Interviewer: How does an antibody grip a largely helical surface where exposed leucines sit among charged and polar side chains? That is the problem posed by this bacterial carrier domain-containing protein.

The target sequence is MLEKVRGIAADVLQVGTGEITPQSSTETIEGWDSLRHLSLILAFEQEFGVQFEPEDIDSMNSVERIVGVLEAKLDHRA

The starting antibody Fv is VH: QVQLVESGGNVVQPGRSLRLSCTASGFTFSKNYMHWVRQAPDKGLEWVAIILYDGSGKFYADSVKGRFTISRDNSKDTLYLQMNSLRAEDTAVYYCAKLPLSGGEEEGMDVWGQGTTVTVSS VL: DIQMTQSPSTLSASVGDRVTITCRASQSVLSLFAWYQQKPGKAPKLLIYKASSLGSGVPSRFSGSGSGTEFTLTISGLQPDDFATYYCQQLLDGFTFGQGTKVEIK

Designer: It has to cover the nonpolar groups while accommodating their polar neighbours. Every structure and change in binding here is predicted, not measured. Numbering is sequential along each chain.

Interviewer: Heavy-chain Phe59, in CDR-H2, rests against target Ser34 and Leu35. Does Phe59Leu improve affinity?

Designer: No, predicted affinity is far poorer. No reliable pose emerges, so I can only infer that leucine cannot replace the ring's broad surface.

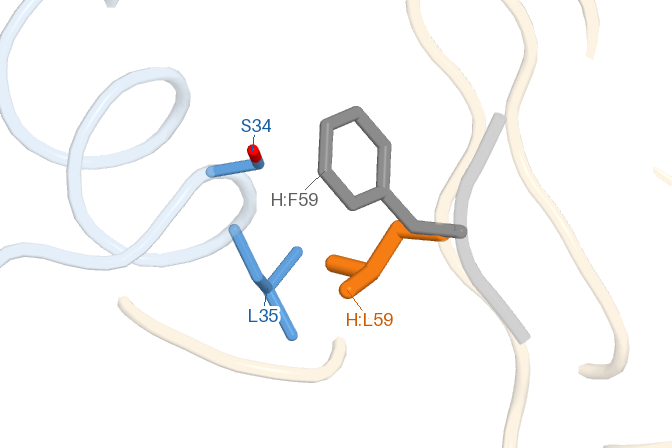
Heavy-chain Phe59Leu overlaid on the parent pose by target Ser34 and Leu35, with the old side chain gray, the new orange and target residues blue. The close-ups each come from a single predicted structure, whose polar contacts are dashed; the text goes by what most predictions agree on, which may be fewer bonds.

Interviewer: Light-chain Lys50, in CDR-L2, touches target Gln46. Would Lys50Gln make binding worse or better?

Designer: Neither, in the prediction. Glutamine keeps that contact while others shift, suggesting the charge is dispensable.

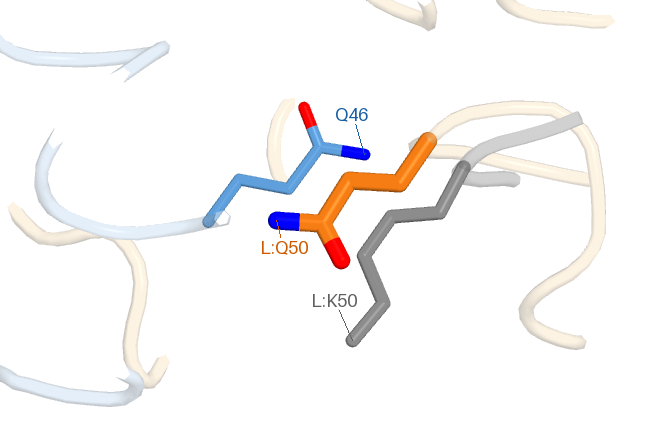
Light-chain Lys50Gln beside target Gln46.

Interviewer: Light-chain Asp93, in CDR-L3, forms a salt bridge with target Arg36. Is Asp93Leu likely to make the antibody stickier?

Designer: Yes, it is predicted to be stickier, and becomes the parent sequence. Leucine lies against target Leu35 and Arg36. Covering nonpolar surface probably outweighs the salt bridge, since water competes for exposed charges.

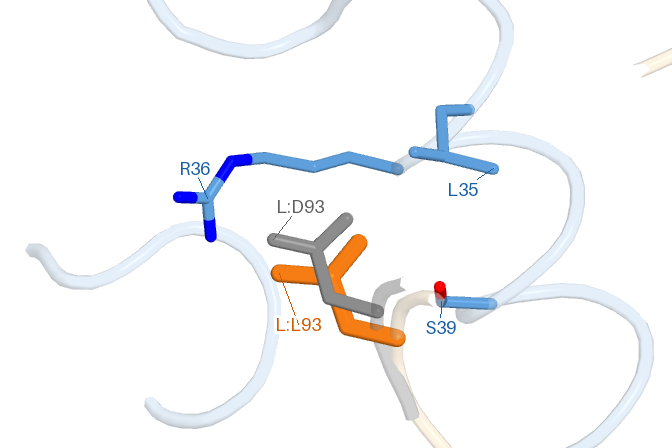
Light-chain Asp93Leu with target Leu35, Arg36 and Ser39.

Interviewer: Heavy-chain Glu107, in CDR-H3, now hydrogen-bonds to target Gln46. Would Glu107Arg bind better or worse than the parent sequence?

Designer: Computed binding is about the same. Arginine reaches target Leu42 and forms a salt bridge with Glu45, but the hydrogen bond and some nearby loop contacts go, perhaps an even trade.

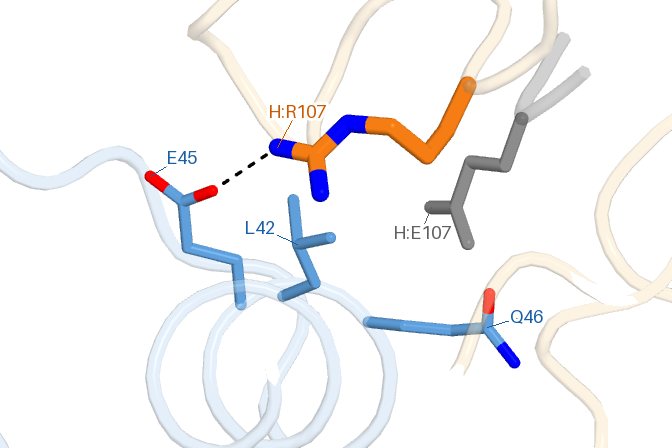
Heavy-chain Glu107Arg with target Leu42, Glu45 and Gln46.

Interviewer: Heavy-chain Tyr53, in CDR-H2, touches target Glu53 and Pro54 and hydrogen-bonds to the backbone of target Phe52. With Tyr53Phe, is there a gain, a loss or no real change?

Designer: No real change is predicted. The ring keeps both packing partners and adds target Ile57, so the hydroxyl seems optional.

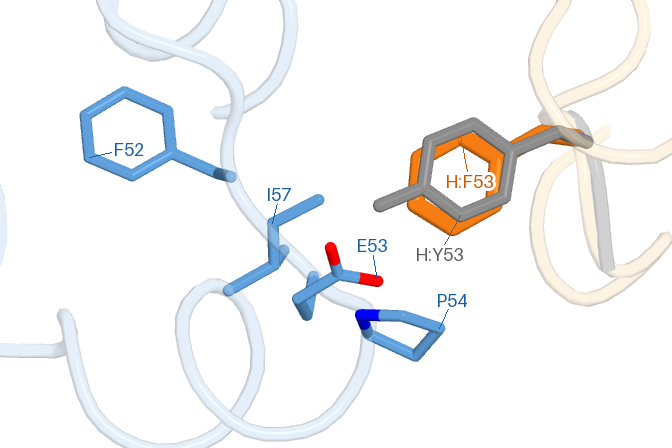
Heavy-chain Tyr53Phe with target Phe52, Glu53, Pro54 and Ile57.

Interviewer: Light-chain Phe95, in CDR-L3, covers target Leu38 and Leu42. Would Phe95Leu make the complex more or less stable?

Designer: It is modelled as about equally stable. Leucine makes no lasting contact, but new ones elsewhere may compensate, including heavy-chain Tyr33 and Tyr53 with target Glu45.

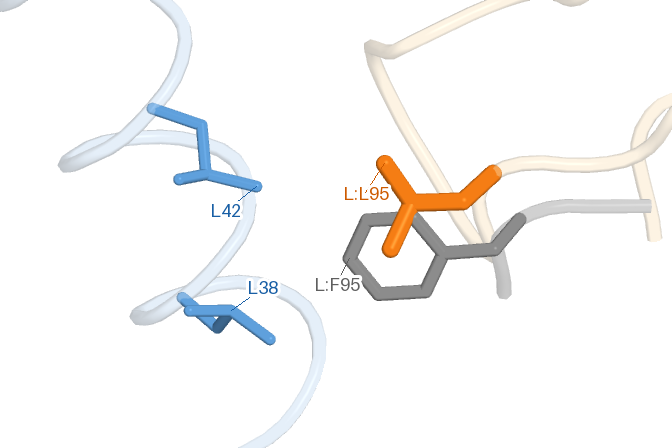
Light-chain Phe95Leu with target Leu38 and Leu42.

Interviewer: Light-chain Leu32, in CDR-L1, lies against target Leu42, Ala43 and Gln46. Does Leu32Arg give better affinity?

Designer: No, predicted affinity is about equal. Arginine keeps those contacts and hydrogen-bonds to target Gln46 and the Leu42 backbone. Heavy-chain Glu107 loses its own bond to Gln46, possibly cancelling the benefit.

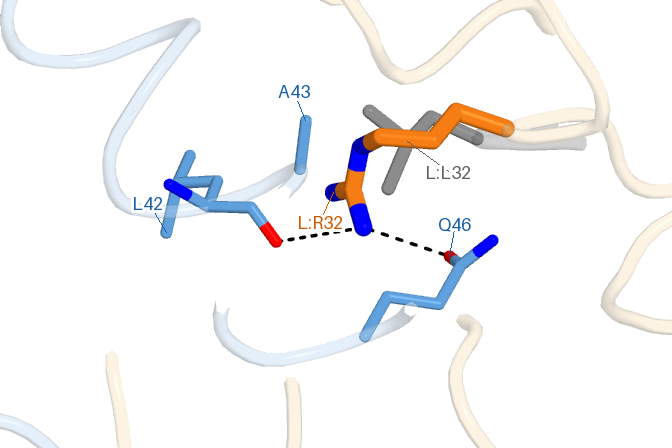
Light-chain Leu32Arg with target Leu42, Ala43 and Gln46.

Interviewer: Back to heavy-chain Glu107 and its bond to target Gln46. Would Glu107Thr worsen binding or improve it?

Designer: Neither is expected. Threonine only grazes that glutamine. With acidic, basic and small side chains all comparable, this position probably contributes little.

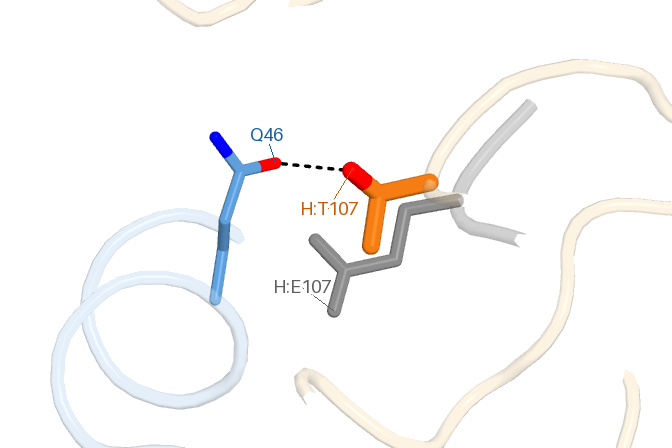
Heavy-chain Glu107Thr near target Gln46.

Interviewer: Heavy-chain Ile50, in CDR-H2, meets target Leu38. Is Ile50Trp likely to be stickier?

Designer: No, it is predicted to be less sticky. Tryptophan touches both target Leu38 and Leu42, so the contacts don't explain the loss. Its bulk may crowd neighbouring side chains.

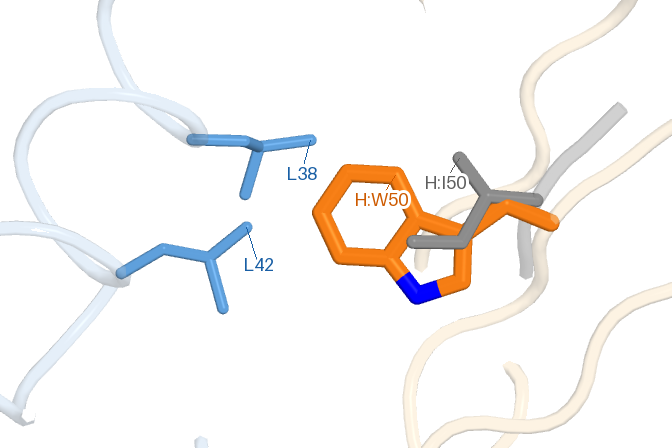
Heavy-chain Ile50Trp with target Leu38 and Leu42.

Interviewer: Light-chain Leu93 sits against target Leu35 and Arg36. Would Leu93Arg bind better or worse than the parent sequence?

Designer: Far worse, by prediction, with no dependable pose. Repulsion from target Arg36 is plausible: leucine does best here, the opposite charge less well, and the like charge worst.

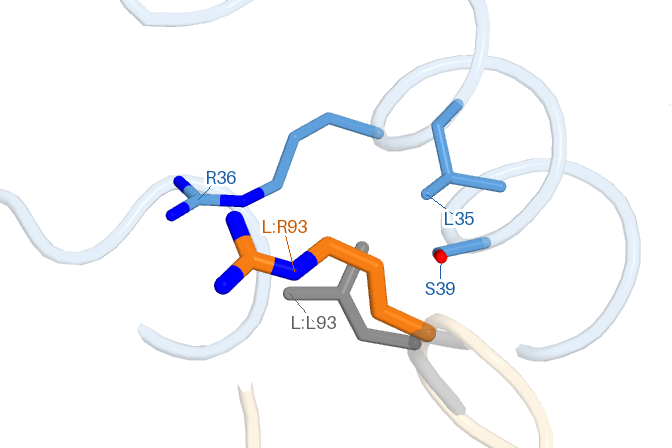
Light-chain Leu93Arg with target Leu35, Arg36 and Ser39.

Interviewer: Heavy-chain Tyr33, in CDR-H1, contacts target Leu42 and hydrogen-bonds to target Glu45. Is Tyr33Phe a gain, a loss or neither?

Designer: A predicted loss. The ring still meets target Leu42 and adds Leu38, but cannot bond to Glu45. That hydroxyl likely matters.

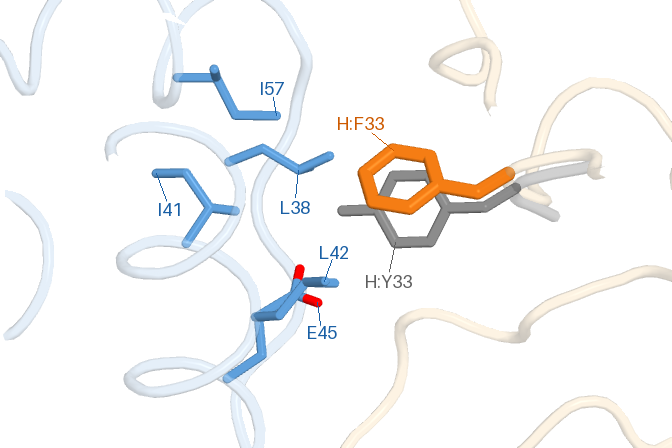
Heavy-chain Tyr33Phe with target Leu38, Ile41, Leu42, Glu45 and Ile57.

Interviewer: Light-chain Leu92, in CDR-L3, touches target Ser39 and makes a backbone hydrogen bond to it. With Leu92Trp, is the complex more or less stable?

Designer: Less stable, as modelled. Tryptophan keeps the bond and reaches target Asp11 and Val12, but light-chain Leu30 loses Asp11 and CDR-H3 loses contacts too. The large ring may displace its neighbours.

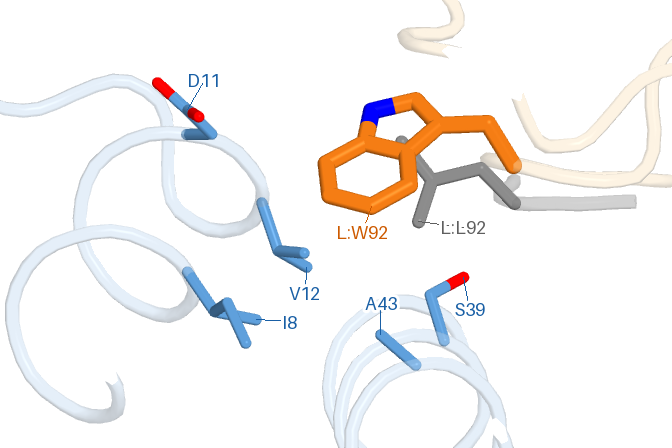
Light-chain Leu92Trp with target Ile8, Asp11, Val12, Ser39 and Ala43.

Interviewer: In the parent sequence, heavy-chain Phe59 spans target Ser34, Leu35 and Leu38. Does Phe59Lys raise affinity?

Designer: No, predicted affinity is far poorer, and the pose is uncertain. Since leucine also fares badly, the missing ring is a likelier cause than charge alone.

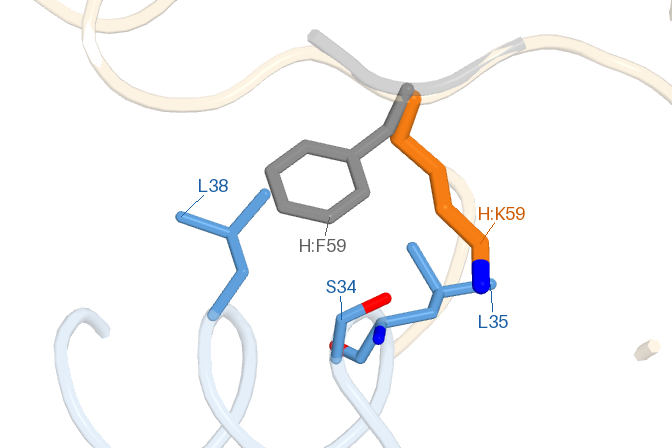
Heavy-chain Phe59Lys overlaid on the parent pose by target Ser34, Leu35 and Leu38.

Interviewer: Heavy-chain Asn32, in CDR-H1, has no persistent target contact. Would Asn32Tyr make binding worse or better?

Designer: Better, in the prediction, and it joins the parent sequence. Tyrosine makes no lasting contact either, so the cause is unclear. It may influence CDR-H3, where heavy-chain Leu101 shifts from target Gln51 to Gln46.

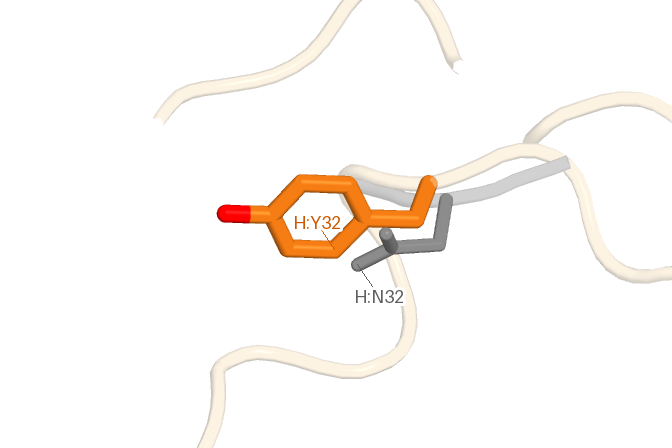
Heavy-chain Asn32Tyr, with no target residue close enough to draw.

Interviewer: With heavy-chain Leu101 now against target Gln46, is Leu101Gln likely to be stickier?

Designer: Yes, it is predicted to be stickier, and is kept. Glutamine merely brushes target Gln51, but heavy-chain Ser102 gains contact with target Glu45 and Gln46, and the light-chain Ser31 backbone bonds to Gln46. A polar residue may let the loops settle better on this polar patch.

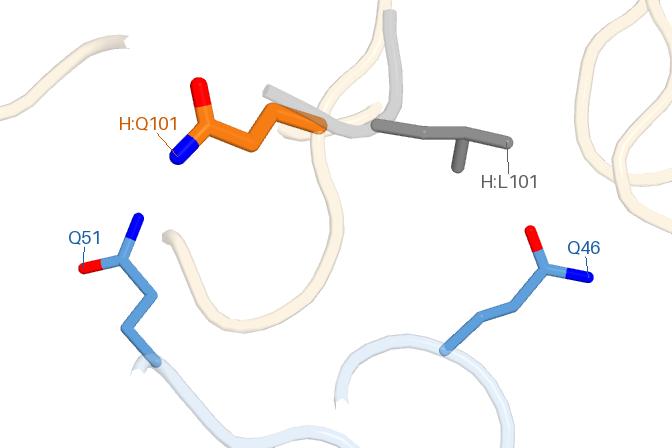
Heavy-chain Leu101Gln with target Gln46 and Gln51.

Interviewer: Which design is best overall?

Designer: The one with light-chain Asp93Leu + heavy-chain Asn32Tyr + heavy-chain Leu101Gln. It is predicted to bind far better than the start, with a confidently modelled interface.

Its sequence is VH: QVQLVESGGNVVQPGRSLRLSCTASGFTFSKYYMHWVRQAPDKGLEWVAIILYDGSGKFYADSVKGRFTISRDNSKDTLYLQMNSLRAEDTAVYYCAKLPQSGGEEEGMDVWGQGTTVTVSS VL: DIQMTQSPSTLSASVGDRVTITCRASQSVLSLFAWYQQKPGKAPKLLIYKASSLGSGVPSRFSGSGSGTEFTLTISGLQPDDFATYYCQQLLLGFTFGQGTKVEIK

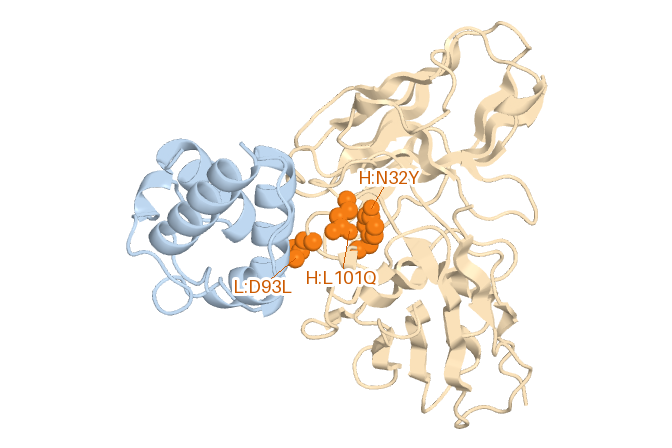
The final complex, with the target pale blue, the antibody pale orange and substituted side chains as orange spheres.

Interviewer: So what does this target want from a binder?

Designer: The predictions favor nonpolar cover around target Leu35 and Leu38, from an aromatic ring at heavy-chain 59 and leucine at light-chain 93. They favor tyrosine at heavy-chain 33, covering target Leu42 while bonding to Glu45. Heavy-chain Tyr32 and Gln101 appear to help indirectly. Heavy-chain 53 and 107 and light-chain 32, 50 and 95 tolerate the substitutions tried.

They disfavor removing the heavy-chain Phe59 ring or Tyr33 hydroxyl, placing arginine beside target Arg36, and putting tryptophan at heavy-chain 50 or light-chain 92, where reaching further target residues brings weaker predicted binding.